The target is a response regulatory domain-containing protein from Bacteroidota: MDIAKPLDMISAENPDAESPKEKEPVKILLAEDDTEDQELFIDALDEAQIASEVTTVENGQELLDTLRDESQSDPDIIFIDVNMPVKGGKKALEEIKKDDYLRGIPTVMLSTWDHPADIEDTFAKGADLYVQKPNSFNAFVLLLKKVFLLHWAKALLGPVRNLFFVSEKNVGKG

The starting design is a 71-residue minibinder: MSLYFKRALSALEGLFNYLEENGFDPEDVFTDDPEVKKIGRSLVKTFYKKNKKNLSEDGKEVLNMLYDYLQ

A model of the two together, with the target as the first chain:
């Protein structure tokens, strides 16, 4: 099979054997009301080899309560299901981004839909990425790899509209 | 910021500096243009080969993700 190989195919992997060091995980706060989707997200992160610590909440109010709890450290990144009942994802996004402290936390919207009005609305409200949920686990693993790559790249490049909408077929489509 | 994010950002910053030094706009790595992707893919590969001994394992993972994205 002659598809392009990962960069690590170029040389033998040399383990970091001098002194094993604990990787500090990415702290993720996931707002998702469907527990099966919560588990799928966590499993996909593990398969993608993204060292992470995931905290889950089931609605927008619980998300905001968690973010406002001074006894807990801030997440590195927030993922919000757009279609949660009870204080839905868009309303939670709006409250996060109008708060002077919380607005600095990277926030990714998740949705099964790719409706342009929703994409534009969440961009205008200050979301960092809008991700269309894929139909398969393997597609979700690849999609999460793309999401974190884009997240890291946007920290260096600043917000760019063509780097907002993400799906299994495309990256950065505005 | 977690150490993982710091290492990921460090690797990407080094790559983006390399891209600029070679006349390639870092934002173009996210283009849909296949010819631009091919050039970006080649530059990422060259940067990785030159720098892999100095990259953390987290940095290597991030550059591999970018290379795969540019397929």

The site is a largely hydrophobic helical surface formed by target L149, L150, W152, A153, L156 and L157. Binder helix 1, the following loop and helix 3 lie against it, while the binder's N-terminal end reaches target E24 and V26. All structures and binding effects here are computed predictions, not measurements. Each round mutates the best design so far, called the template, and is compared with it.

In round 1, F5Y in the binder is predicted to strengthen binding to the target. In helix 1, F5 rests against target V26, D76, F148, H151 and W152. Tyrosine keeps all but the F148 contact and adds a hydrogen bond to H151, suggesting that this partly polar patch rewards a polar group. The variant becomes the template.

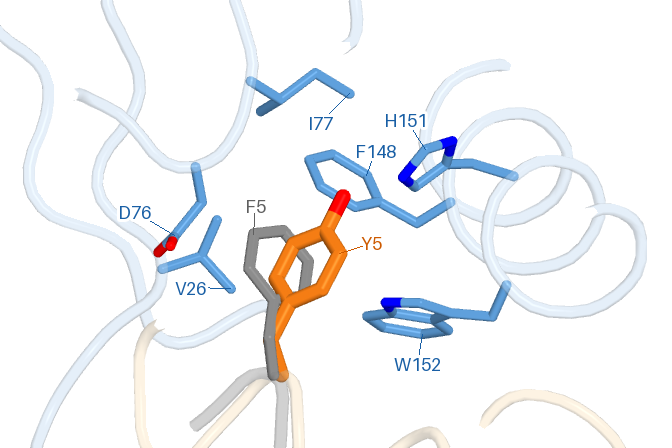
Binder F5Y near target V26, D76, H151 and W152, with the old side chain gray, the new one orange and target residues blue. Dashes in these pictures mark polar contacts in a single prediction; a bond that most other predictions lack is treated as absent in the text.

As a result of F16W and F30Y in round 2, predicted affinity decreases sharply. In the template, F16 of helix 1 contacts target A153, L156 and L157, and loop residue F30 contacts target L149, L150 and A153. The variant cannot be placed reliably. Larger, more polar rings may fit these nonpolar surfaces poorly, but neither mutation is isolated. Both are dropped.

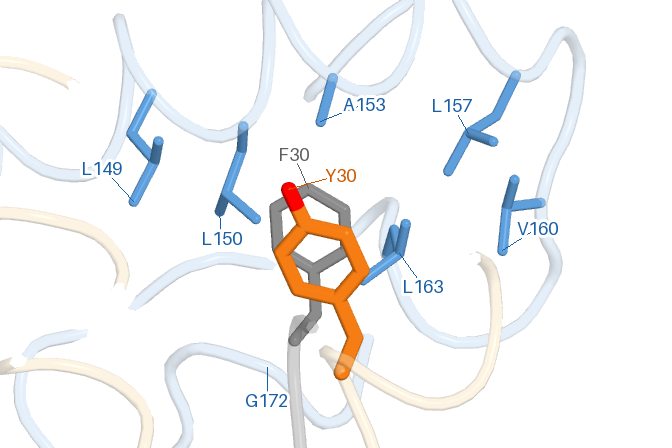
Binder F30Y near target L149, L150, A153 and L157.

In round 3, the computed binding call for L66E is a large loss. L66, in binder helix 3, lies against target L149, and the glutamate variant has no dependable binding mode. A likely cause is the cost of stripping water from a carboxylate beside a leucine. The template keeps L66.

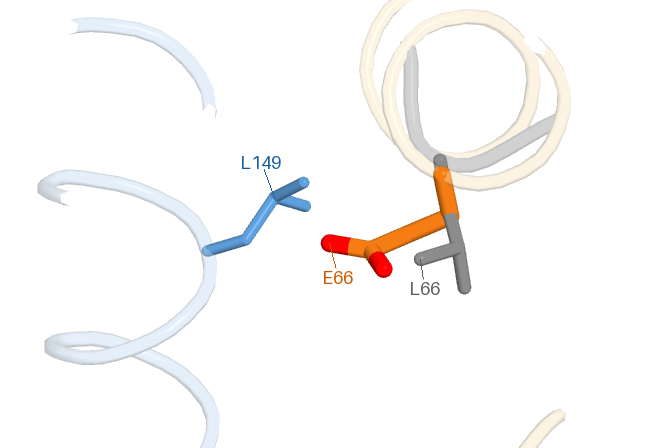
Binder L66E beside target L149, with the variant laid onto the template's pose.

In round 4, L9F in the binder is predicted to weaken binding greatly. L9 extends from helix 1 onto target W152 and L156. With phenylalanine the complex is no longer modelled convincingly, perhaps because a rigid ring cannot fit the space that leucine occupies. The template is unchanged.

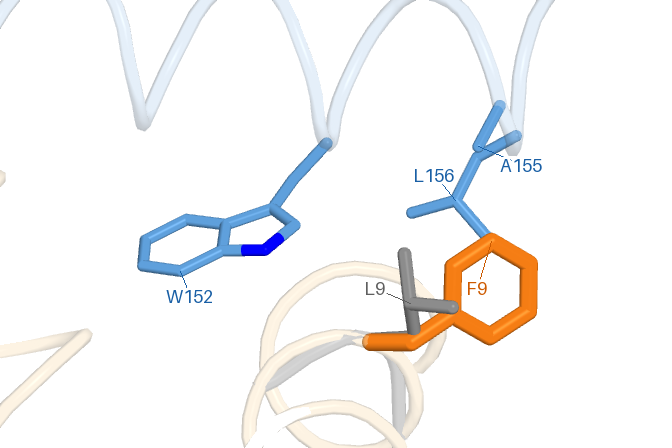
Binder L9F near target W152, A155 and L156, with the variant laid onto the template's pose.

As a result of E13K and K37R in round 5, predicted affinity increases. Position 13 in binder helix 1 touches target L156 both before and after its charge is reversed. In helix 2, K37 has no stable partner, whereas R37 hydrogen-bonds to the backbone of target K173. The binder shifts, losing its D58 salt bridge to target K23 and its M65 contact with target W152. The new bond or the added positive charge could contribute, and both mutations enter the template.

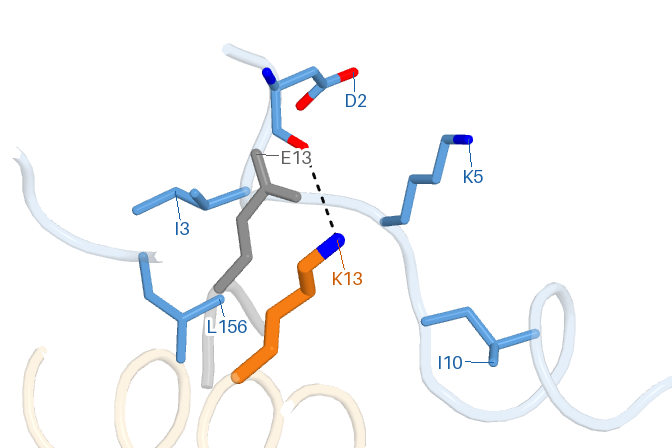
Binder E13K with target D2, I3, K5, I10 and L156.

In round 6, the computed binding call for L12N with F47L is a large loss. L12 in binder helix 1 sits against target W152, while F47 in helix 2 only grazes target L7. No reliable complex emerges for the variant. Placing a polar amide against the tryptophan is the more obvious suspect, although F47L could also disturb the binder's fold. Neither is kept.

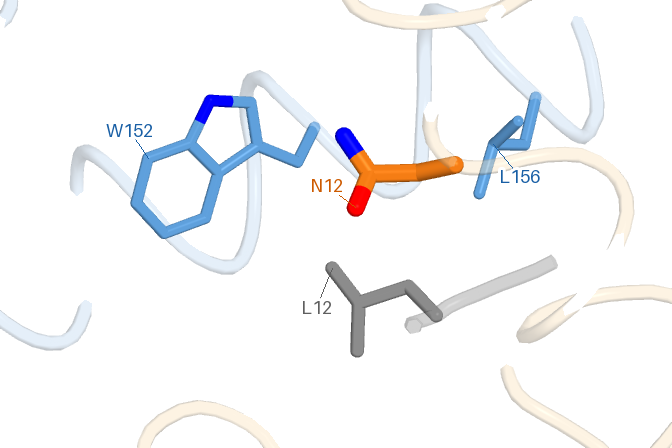
Binder L12N near target W152 and L156, with the variant laid onto the template's pose.

In round 7, L9T and F16I in the binder are predicted to weaken binding severely. Together, L9 and F16 of helix 1 cover target W152, A153, L156 and L157, and the variant's placement is uncertain. Both replacements are smaller and β-branched, so they may underfill the interface or destabilize the helix. Their separate effects are unknown, and the template stands.

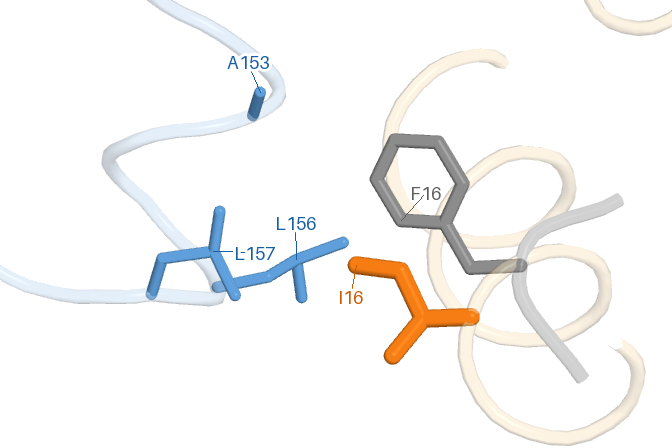
Binder F16I near target A153, L156 and L157.

As a result of Y5E and F30L in round 8, predicted affinity increases. Binder E5 keeps the tyrosine's contacts with target V26 and D76 and its hydrogen bond to H151, and exchanges packing against W152 for a hydrogen bond to it. It also brings a negative charge near that of D76. In the binder loop, L30 retains target L149 and L150 but loses A153. The pose shifts, and binder S2 loses its hydrogen bond to the target P25 backbone. The gain belongs to the pair, and both are carried forward.

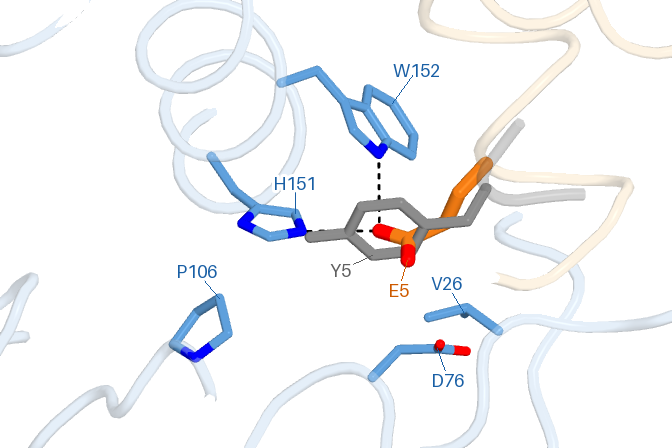
Binder Y5E among target V26, D76, H151 and W152.

In round 9, the computed binding call for L9I with Y69V is a gain. Binder I9 keeps target W152 and L156 and adds A155. In helix 3, V69 gives up the tyrosine's hydrogen bond to target K146 and its contact with V171, but lies against K145, K146 and L149 and forms a backbone-to-backbone hydrogen bond with target G172. As the binder shifts, its S2, E5 and L30 gain interactions with target E24, W152 and K146, respectively, while its Y4 leaves target V26 and its E27 loses a salt bridge to target R161. A closer fit at either mutated site could explain the result. Both mutations join the template.

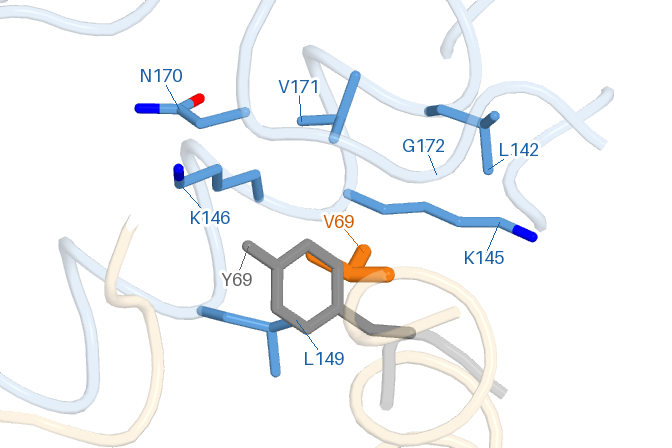
Binder Y69V near target K145, K146, L149, V171 and G172.

In round 10, E27A and D32E in the binder loop are predicted to leave binding about as it is. E27 contacts target V160, whereas A27 merely brushes target L157. E32 still touches target N170 but lacks the aspartate's hydrogen bond to it and salt bridge to target K146. The pose shifts, and binder V69 loses its bond to target G172. These polar interactions appear dispensable, perhaps because water replaces them. The template is retained.

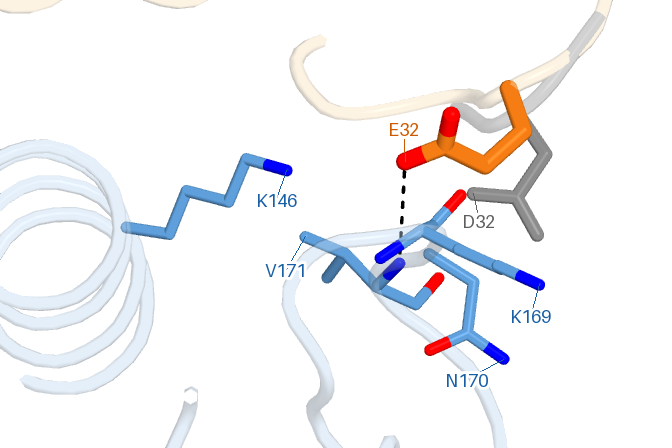
Binder D32E near target K146 and N170, with the template laid onto the new pose.

As a result of M1R and F16Y in round 11, predicted affinity falls steeply. At the binder's N-terminus, slight contacts of M1 with target E24 and D76 give way to a backbone hydrogen bond between R1 and E24. Binder Y16 keeps target L157 but loses A153 and L156, and the binder adopts a different pose. A hydroxyl may be unwelcome on this nonpolar patch, although M1R cannot be excluded as a cause. Both are discarded.

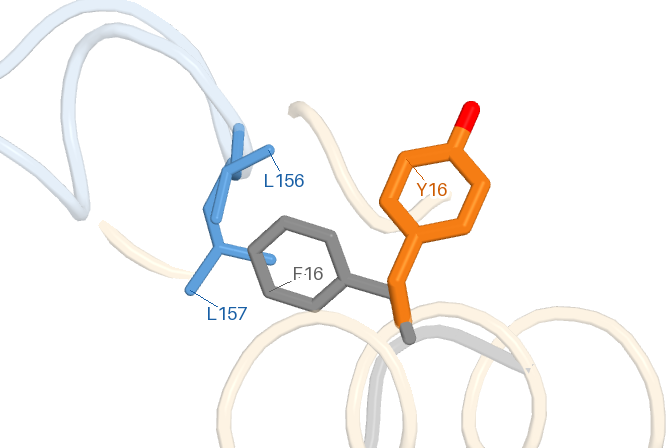
Binder F16Y near target L156 and L157, with the template laid onto the new pose.

In round 12, the computed binding call for L3Q with R7N is essentially no change. Early in binder helix 1, Q3 loses the leucine's contact with target E22 but preserves the backbone hydrogen bond to target E24. R7 only skims target K23, and N7 has no steady partner. Both side chains seem peripheral, and the template stays as it is.

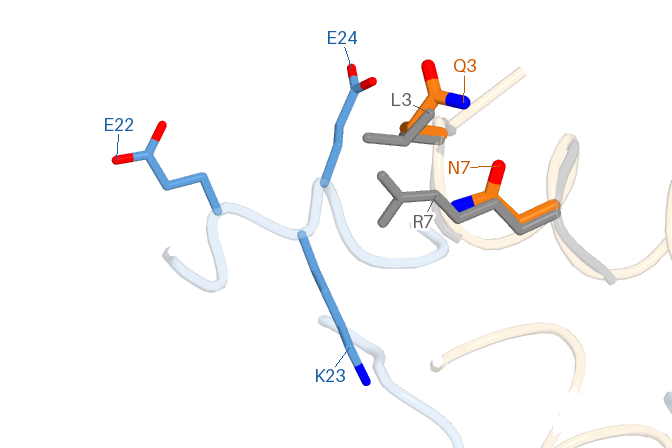
Binder L3Q and R7N near target E22, K23 and E24.

In round 13, N22Q and E27S in the binder are predicted to leave binding much the same. Position 22 in helix 1 makes no lasting target contact with either amide. In the loop, S27 trades target V160 for glancing contacts with L157 and L163, and binder L30 stops packing against target K146. These contacts apparently contribute little. Neither mutation is adopted.

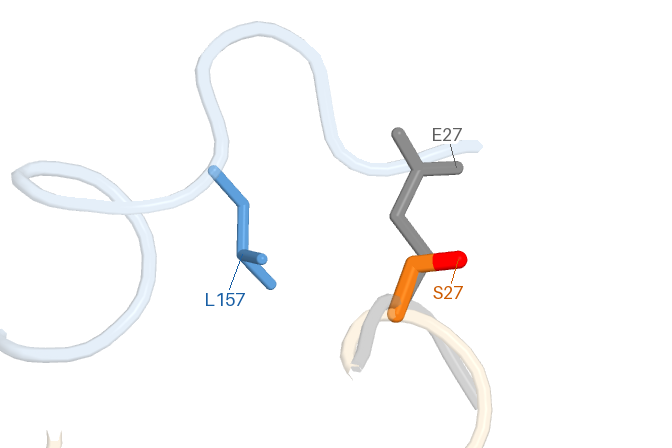
Binder E27S beside target L157, with the template laid onto the new pose.

With I9M in round 14, predicted affinity holds. Methionine reaches from helix 1 to target W152, A155 and L156, as isoleucine does. A shift in pose brings binder L12 onto target L149 and binder P26 onto target L157. Taken with L9F, this suggests that the site accepts several aliphatic shapes more readily than an aromatic ring. The template keeps I9.

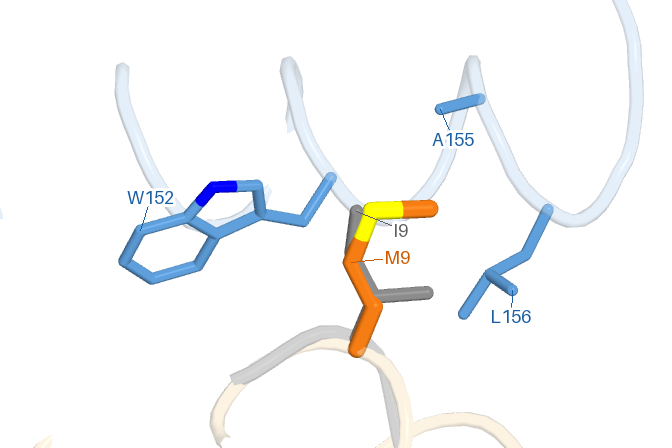
Binder I9M near target W152, A155 and L156, with the template laid onto the new pose.

In round 15, the computed binding call for V62G is a large loss. V62 in binder helix 3 presses against target W152, whereas G62 hardly reaches target L149. The binder shifts, and its I9, L30 and V69 lose interactions with target A155, K146 and G172, respectively. New contacts from binder E27 to target R161 and binder M65 to target W152 do not compensate. Glycine probably leaves a cavity and may loosen the helix. V62 stays.

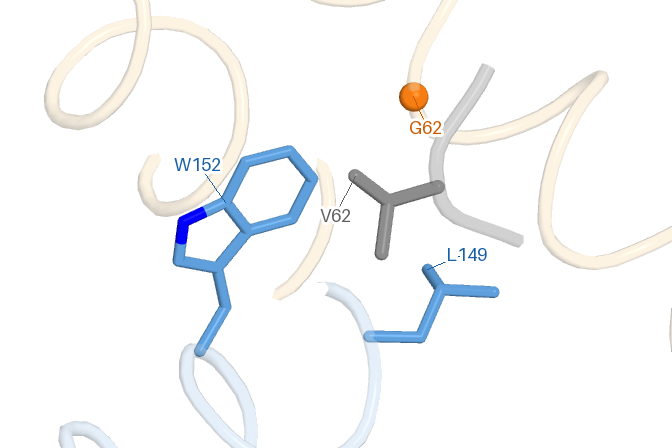
Binder V62G near target L149 and W152.

In round 16, E27A alone is predicted to leave binding about as it is. The binder loop again exchanges target V160 for a faint contact with L157, the pose shifts, and binder L30 loses its packing against target K146. This supports a minor role for the E27 side chain and suggests that D32E is also near neutral in round 10. The template is unchanged.

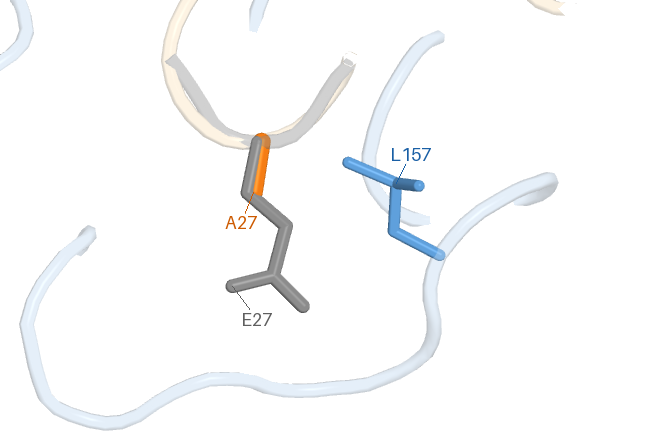
Binder E27A beside target L157, with the template laid onto the new pose.

As a result of E5V in round 17, predicted affinity decreases. Valine still touches target V26 and D76 but loses the packing against W152 and the hydrogen bonds to H151 and W152. Binder S2 and Y4 switch partners, and binder V69 loses its bond to target G172. The glutamate's interactions appear to outweigh its repulsion from D76, consistent with the gain when tyrosine adds a hydrogen bond here. E5 is retained.

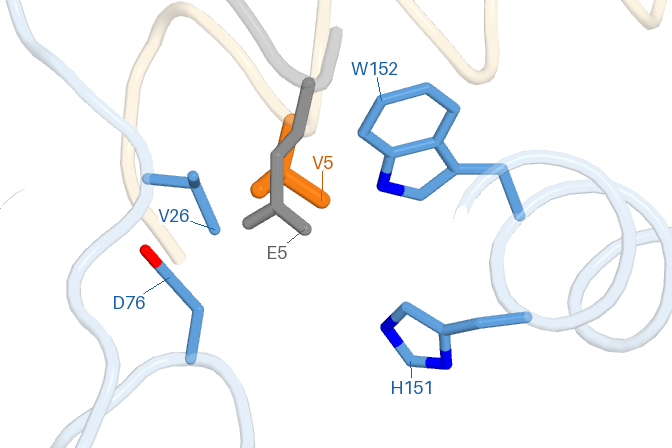
Binder E5V among target V26, D76, H151 and W152.

The best design is the template from round 9: MSLYEKRAISALKGLFNYLEENGFDPEDVLTDDPEVRKIGRSLVKTFYKKNKKNLSEDGKEVLNMLYDVLQ

It carries F5E, L9I, E13K, F30L, K37R and Y69V. It is predicted to bind far better than the starting design, and its interface is modelled with confidence.

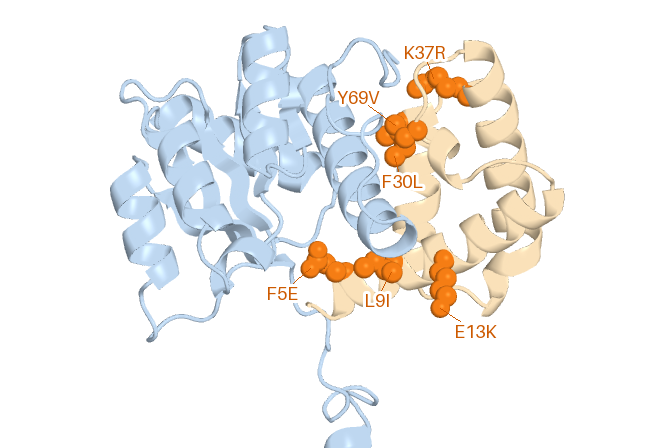
The final complex, with the target pale blue, the binder pale orange and side chains that differ from the start as orange spheres.

For this target, the predictions favor a hydrophobic face around W152 and its neighbors L149, A153, L156 and L157. On the binder, this means a medium-sized aliphatic residue at position 9, together with L12, F16, V62 and L66. Single mutations argue against phenylalanine at 9, glycine at 62 and a negative charge at 66. Every replacement of L12 or F16 accompanies a large predicted loss, although each comes with a second mutation.

Beside this face, the predictions favor a side chain at binder position 5 that can hydrogen-bond to target H151, such as tyrosine or glutamate, over a purely nonpolar one. Compact hydrophobic residues at binder positions 30 and 69 and basic residues at 13 and 37 are favored as parts of pairs. Binder positions 3, 7, 22, 27 and 32 tolerate the substitutions tried and appear the safest places to vary.